The target is a HEPN domain-containing protein from Actinomycetes.

Target sequence: MPVDDLIRRVAVDRLELSATHLSAADHLLRESRFRMCVGRFYYAMYHVARAAAFVAFRGDDYERHAVLPQNLPSDLRDVDALSQDLQFARLLRNDADYDPYPASDQVWEADARGLSATASSFCAVVEQFVRSELESGI

Starting binder sequence: MDERLRELIEEFERLMEESLESPEDDEEAERRIDRMADELARIVVSASREELYAIMRAARRYRRYARRREARKLLRRLLRR

In silico complex, binder last:
Amino acid sequence: MPVDDLIRRVAVDRLELSATHLSAADHLLRESRFRMCVGRFYYAMYHVARAAAFVAFRGDDYERHAVLPQNLPSDLRDVDALSQDLQFARLLRNDADYDPYPASDQVWEADARGLSATASSFCAVVEQFVRSELESGI
Amino acid sequence: MDERLRELIEEFERLMEESLESPEDDEEAERRIDRMADELARIVVSASREELYAIMRAARRYRRYARRREARKLLRRLLRR
């Protein structure tokens, strides 16, 4: 399989993963499952960001994916703000995973709704970048 | 940042601190704190990036407050009974 075809296939798969997580997060939010949706919103952002890094760097450095907020493609519009958004979402997800229970789920509502807004904007901008790169024949 | 939002966050944080320092539970104050958290959750969907981060920092403090409030109520029940 030519390298460009492999890059396109992996990038599209990551976009699909992102959309799956975003859909699950939106569903959980509508059910008022606030703490649970935080992780889904983060992974929606994570996967679309990985798709962007993969197409921009031609997929040859997996270690950069481990520090993904600091390795977003410089051609992204407002890349510093996007980096900050992803880094914040990662920290919020860490809180959601590790904060000691049993605080009620209701105390997570502002975080969930704020992250929903952040994730929706982030994914829209970054997906547009990925699709533009794929259309221009990376 | 909007001046009204800044004042709301400052009041919210002040009331949480006062509630935890109080020697007795004040259910009216607790309900007011919870209503302010609900208002912040409504505001956050239309907040600017700066306002969003400020609200989410306050929400993190609220999560800590709510946990401490519940632990304190449990302890007082146990010592009384």

All structures and outcomes described here were predicted from computer models of the interface, and none was measured.

## Design 1: R64N

The first change replaced R64, a residue on the binder's third helix with no steady target contact. R64N was predicted to perform on par with the reference, meaning the best design so far, which here was the starting binder. N64 made no lasting contact either, so the lost charge probably mattered little. The change was not kept.

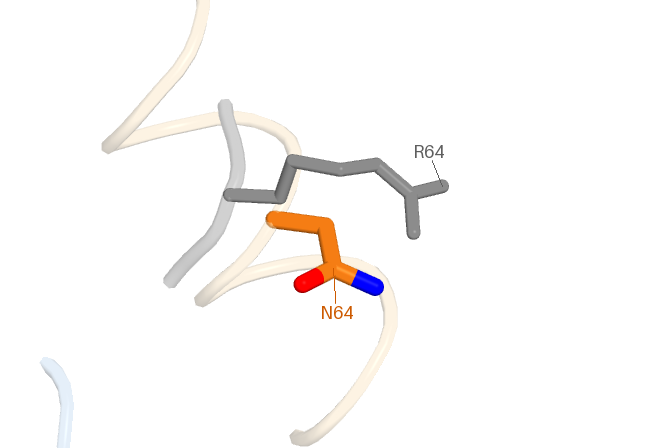
R64N, with the old side chain in gray and the new in orange; target residues, blue in these close-ups, are too distant to appear. Throughout, dashed lines are the polar contacts of just the one model drawn; the description keeps to bonds found in a majority of the models.

## Design 2: D38R

D38, on the binder's second helix, sat close to the target's E109, putting two negative charges together. The prediction placed D38R above the reference. R38 only grazed E109 and formed no salt bridge, so the gain more likely came from relieving repulsion than from making a new bond. This design became the reference.

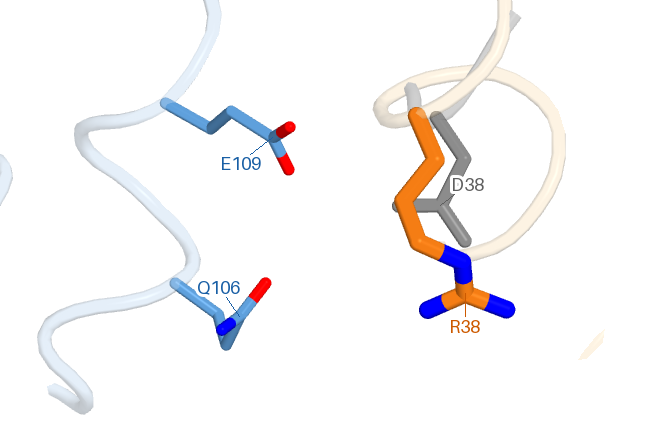
D38R beside target residues Q106 and E109.

## Design 3: R60K

On helix 3, the binder's R60 formed a salt bridge with the target's D95. Under R60K, the interface was expected to become stronger. K60 made the same bridge with a compact amine in place of the broad guanidinium group, and the contacts did not reveal why that was preferred. The change was carried forward, making D38R/R60K the reference.

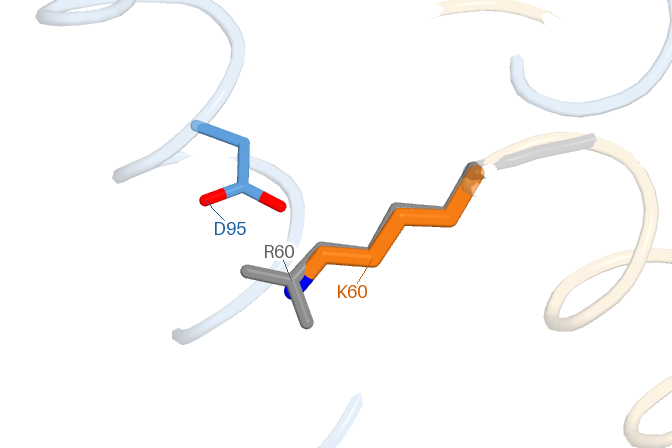
R60K with target residue D95.

## Design 4: R63L

The binder's R63, also on helix 3, formed salt bridges with the target's D95 and D111 while packing against V107 and W108. The predicted effect of R63L was a large drop in target engagement relative to the reference. The model could not place this binder reliably, so no new contacts could be read. Leucine is hydrophobic but cannot pair with either aspartate, which probably accounted for the loss. R63 stayed.

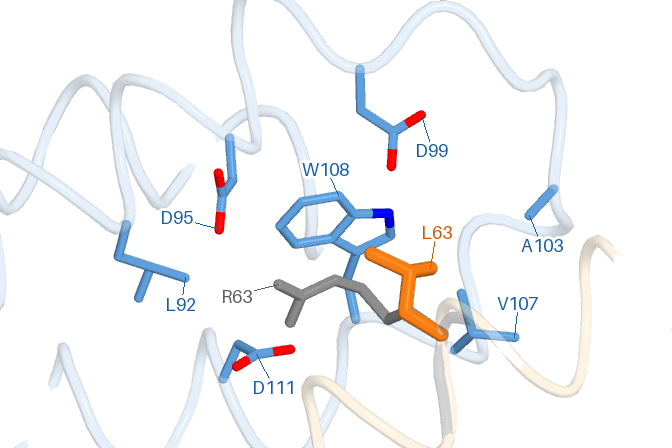
R63L, overlaid on the reference pose, among target residues including D95, V107, W108 and D111.

## Design 5: R63E

This change reversed the charge of the same binder arginine, which bridged the target's D95 and D111. The computed verdict on R63E was far worse than the reference, and no trustworthy binding pose emerged. Glutamate would both forfeit the salt bridges and bring a negative charge toward two others, a likely source of repulsion. It was discarded.

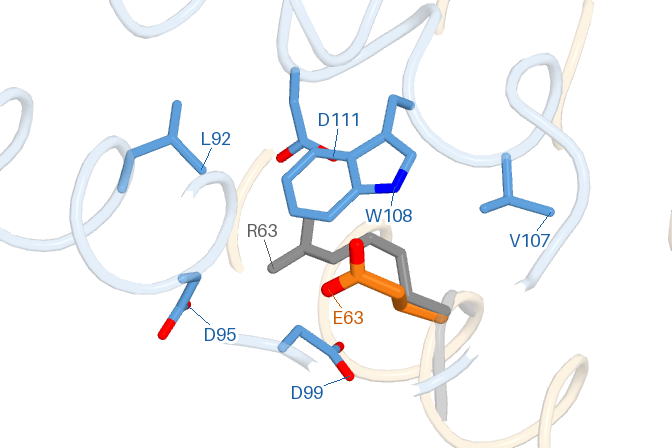
R63E superimposed on the reference pose, with target residues including D95, D99, W108 and D111.

## Design 6: A59Y

A59, on binder helix 3, made only slight contact with the target's A110 and D111. The model indicated severely impaired binding for A59Y compared with the reference. The variant's placement was uncertain, but a plausible reading was that alanine faced the target across a gap too narrow for an aromatic ring. Alanine was retained.

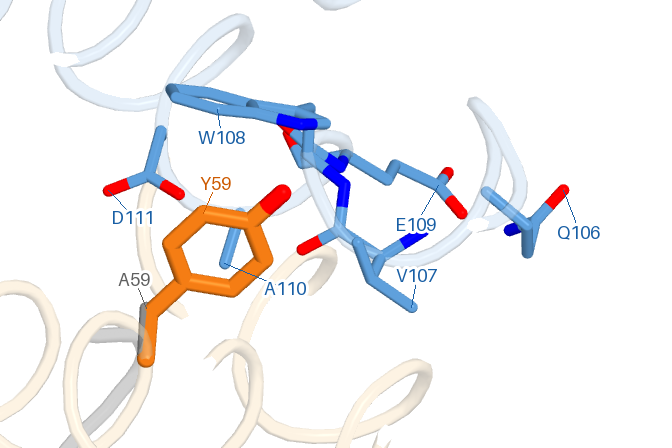
A59Y laid onto the reference pose, next to target residues Q106 through D111.

## Design 7: R63M

Methionine replaced the binder's R63, which lay against the target's V107 and W108 and paired with D95 and D111. R63M was predicted to perform far worse than the reference, again without a dependable pose. Methionine mimics arginine's long, flexible stem but lacks its charged tip. Taken with leucine and glutamate, this suggested that the site needed the positive charge as well as the packing. R63 remained.

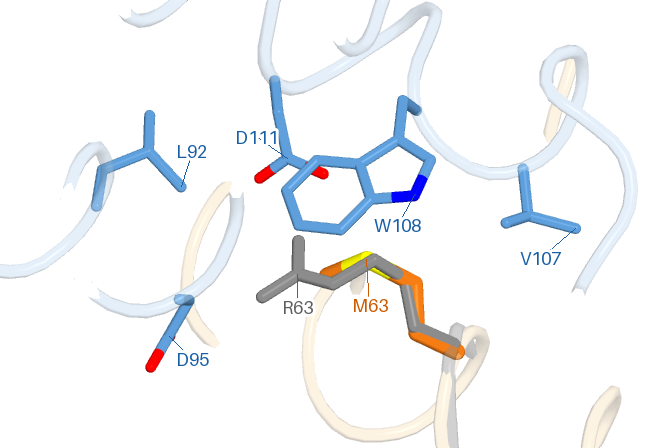
R63M shown in the reference pose with target residues L92, D95, V107, W108 and D111.

## Design 8: Y53R

The binder's Y53, on helix 3, packed against the target's Q84 and F88 and hydrogen-bonded to D85, including its backbone. Modelling ranked Y53R far below the reference.

R53 merely brushed A81, Q84 and D85, forming no salt bridge despite the nearby acid. Elsewhere, binder V45 lost its packing on target R113, and binder K60 lost its bridge to D95. The rigid ring and its hydroxyl probably helped seat the whole binder in a way that a flexible arginine could not. The change was dropped.

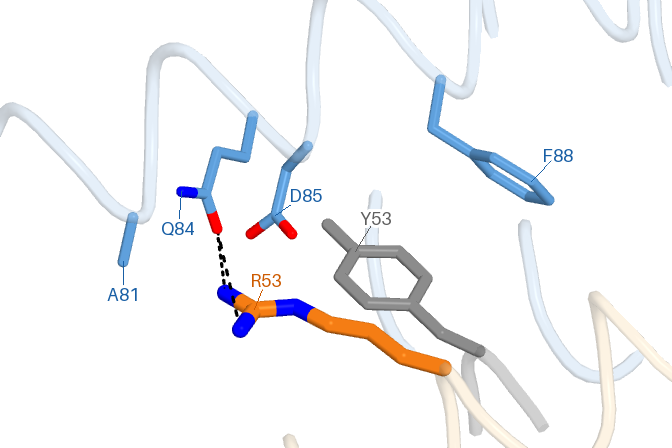
Y53R with target residues A81, Q84, D85 and F88.

## Design 9: V45L

V45, on binder helix 2, packed against the target's R113. With V45L, the modelled interface became weaker than that of the reference. L45 still rested on R113, but binder Y53 no longer packed against target Q84. The longer side chain may have nudged the binder out of position while adding no new partner. Valine was kept.

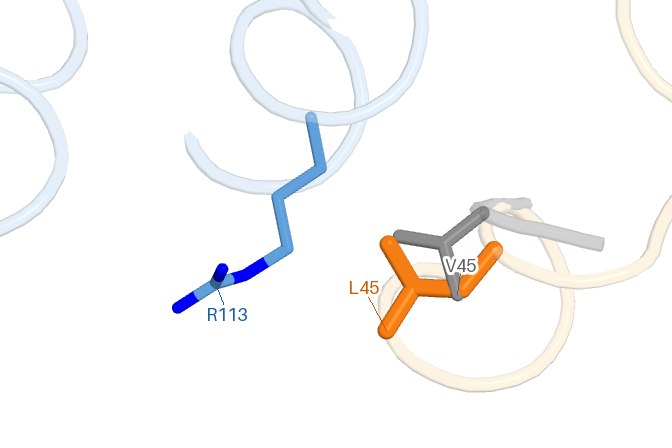
V45L next to target residue R113.

## Design 10: R38Y

In the reference, the binder's R38 lightly touched the target's Q106 and E109. R38Y reduced predicted target engagement. Y38 only skimmed E109, so its ring found no real packing surface. Losing a positive charge near the glutamate may have contributed, though such faint contacts did not settle the cause. Arginine stayed in place.

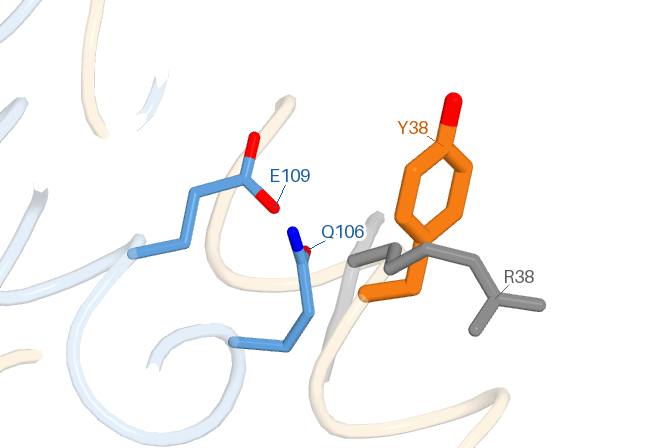
R38Y near target residues Q106 and E109.

## Design 11: V44M

The binder's V44, on helix 2, packed against the target's R113 and G114. For V44M, the prediction was a far worse result than the reference, and the model settled on no reliable arrangement of the two chains. Glycine has no side chain, so a partner can approach the target's backbone closely at G114. Compact valine probably fitted that spacing where the longer methionine did not. The change was rejected.

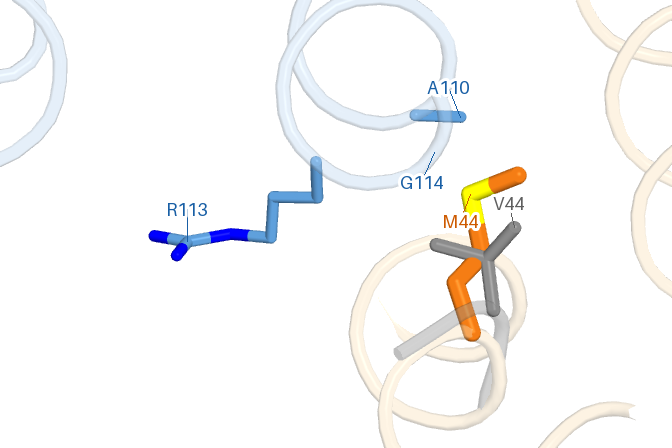
V44M with target residues A110, R113 and G114.

## Design 12: A59R

Arginine replaced the binder's A59, which sat just within reach of the target's A110 and D111. The model predicted much poorer binding for A59R than for the reference and gave no credible pose. Although arginine could in principle pair with D111, it fared as tyrosine had. Two large side chains of different chemistry with the same outcome pointed to a lack of room. A59 was retained.

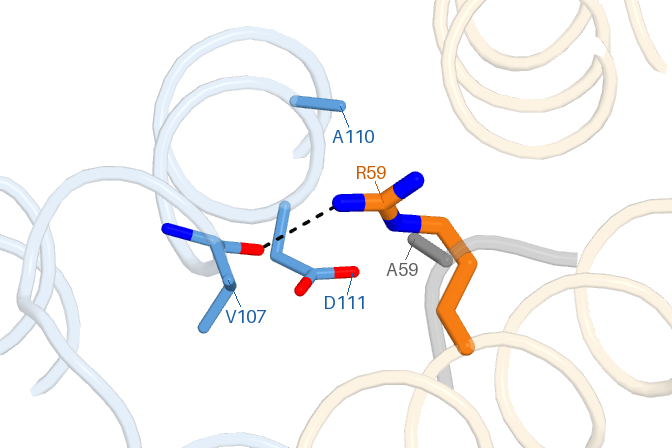
A59R alongside target residues V107, A110 and D111.

## Design 13: V44Q

This change put a polar amide in place of the binder's V44, which rested on the target's R113 and G114. V44Q was expected to perform far worse than the reference.

Q44 held no stable contact with the target. The binder also lost the packing of V45 on target R113 and of M56 on target D111, suggesting a wider shift. Glutamine and methionine are both longer than valine, so shape was the likely common problem, with polarity a possible added cost here. V44 stayed.

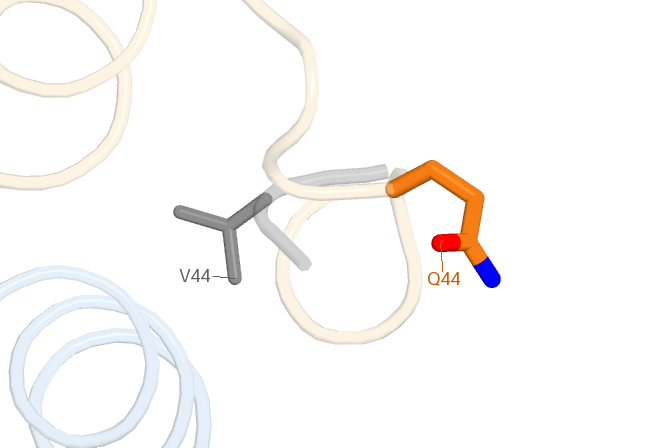
V44Q, with the reference binder laid onto the variant's pose and no target residue near enough to draw.

## Design 14: L52R

L52, on binder helix 3, packed against the target's G114. The prediction put L52R far above the reference.

R52 kept the G114 contact, extended the packing to A117 and hydrogen-bonded to T118. Nearby, binder R49 gained hydrogen bonds to the target's Q84 and the backbone of A81, while binder Y53 gave up its packing on Q84. Arginine probably suited the site because its stem could lie along the small residues of the target helix while its tip reached a hydroxyl. The reference became D38R/L52R/R60K.

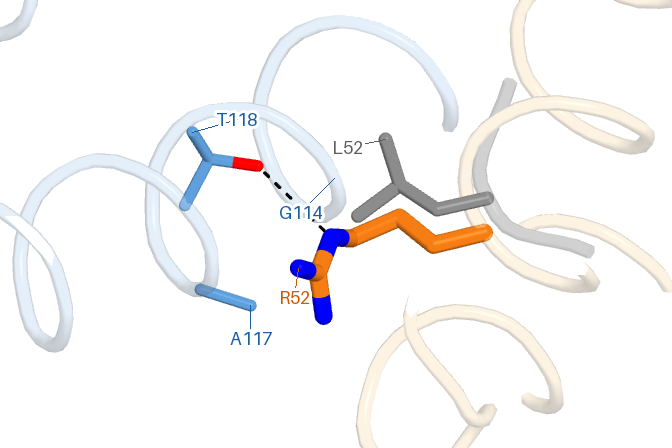
L52R with target residues G114, A117 and T118.

## Design 15: A41L

The binder's A41, on helix 2, packed against the target's E109 and A110. Under A41L, the interface was predicted to become much weaker than in the reference.

L41 kept both contacts, and binder Y53 gained packing on target D85. However, binder V44 came away from R113 and G114, and binder R49 lost its hydrogen bond to Q84. The extra bulk probably propped helix 2 away from the target, preserving the local contacts at its neighbor's expense. The change was not adopted.

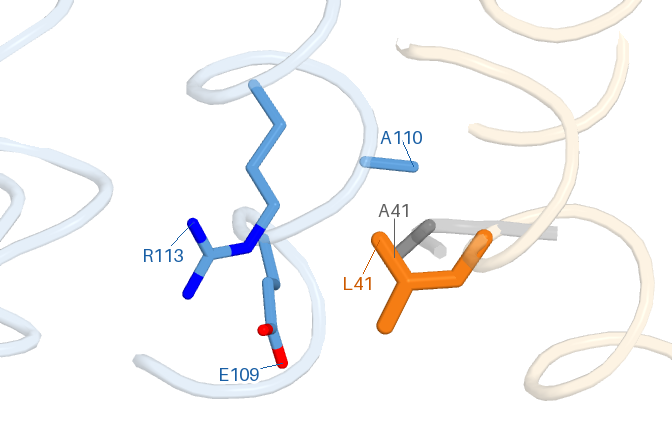
A41L beside target residues E109, A110 and R113.

## Design 16: A66I

A66, on binder helix 3, made marginal contact with the target's Y101 and V107. The computed effect of A66I left target engagement comparable to the reference. I66 packed against V107, so this position apparently had room for a larger hydrophobic group. The added contact may have counted for little because binder Y62 and R63 already packed on that valine. The reference was unchanged.

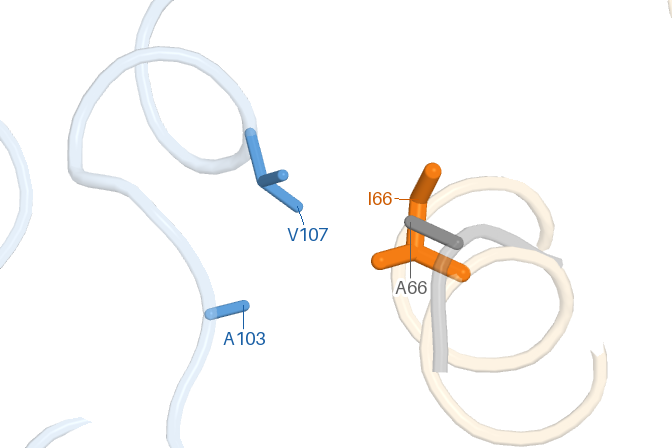
A66I with target residues A103 and V107.

## Design 17: R38L

Leucine replaced the binder's R38, which was loosely in touch with the target's Q106 and E109. The predicted verdict on R38L was no real difference from the reference. L38 packed against Q106, perhaps making up for any attraction lost with the charge, which tyrosine had not managed. A positive charge therefore seemed dispensable, consistent with the earlier gain coming from the removal of aspartate. R38 was kept.

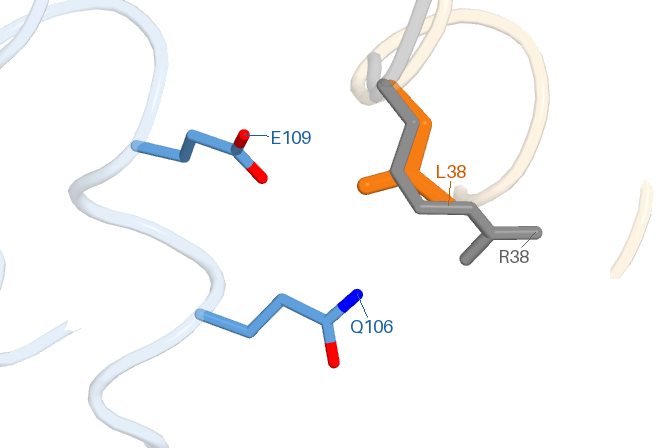
R38L next to target residues Q106 and E109.

## Design 18: R52N

The binder's R52 lay along the target's G114 and A117 and hydrogen-bonded to T118. The model indicated impaired binding for R52N relative to the reference. N52 packed on G114 and hydrogen-bonded to its backbone, but reached neither A117 nor T118. Like the original leucine, it engaged only G114, suggesting that arginine's advantage depended on length as well as polarity. R52 remained.

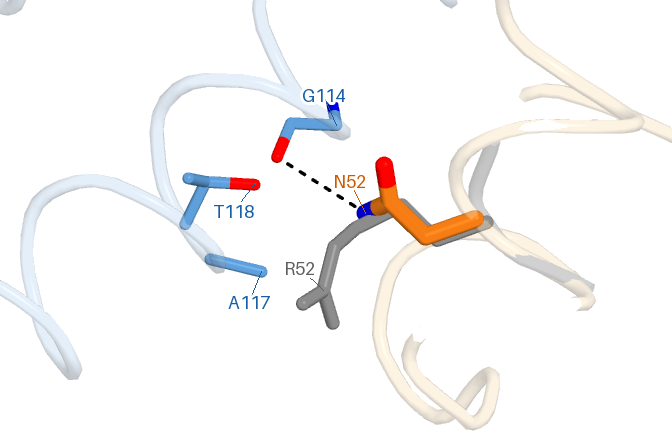
R52N with target residues G114, A117 and T118.

## Design 19: R64K

This change kept the positive charge of the binder's R64, which had no persistent target contact. R64K was predicted to perform about as well as the reference. K64 did not engage the target either, and together with the asparagine result this suggested that the position lay outside the interface. The change was not carried forward.

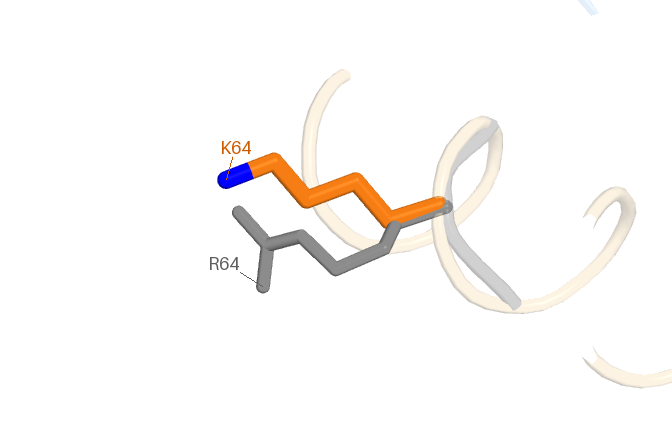
R64K, with no target residue within drawing distance.

## The final design

The best design overall was design 14, carrying D38R/L52R/R60K. It was predicted to bind far better than the starting binder, and its interface was modelled with confidence.

Final binder sequence: MDERLRELIEEFERLMEESLESPEDDEEAERRIDRMARELARIVVSASREERYAIMRAAKRYRRYARRREARKLLRRLLRR

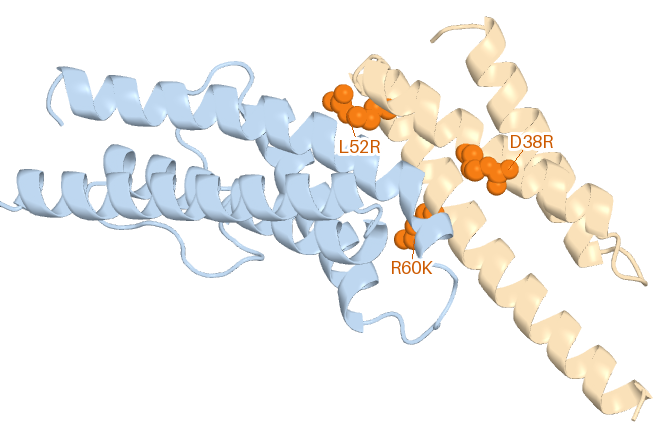
The whole final complex, with the target in pale blue, the binder in pale orange and the D38R, L52R and R60K side chains as orange spheres.

## What this target wants from a binder

The predictions favored positive charge facing the target's aspartates. Binder R63 paired with D95 and D111 while packing on V107 and W108, and none of its three replacements came close. Binder R49 and R67 bridged D85 and D99, respectively, though neither was varied. Lysine was preferred to arginine at binder position 60, but its bridge to D95 was not among the final model's steady contacts.

Along the target helix from E109 to T118, the predictions favored small side chains at the closest approach: alanine at binder positions 41 and 59, and valine at 44 and 45. Position 52 instead favored arginine, long enough to cover G114 and A117 and reach T118. Binder Y53 supplied a ring for the target's F88 and a hydroxyl for D85. Binder M56, against F88, D111, G114 and L115, and Y62, against V107, added packing that was never tested.

The choices predicted to weaken binding, and so to be avoided, were extra bulk at binder positions 41, 44, 45 and 59, loss of the charge at 63, arginine at 53, and a shorter side chain at 52. At position 38, arginine and leucine did about equally well, while aspartate and tyrosine were disfavored. Positions 64 and 66 tolerated the changes tried but offered no predicted gain.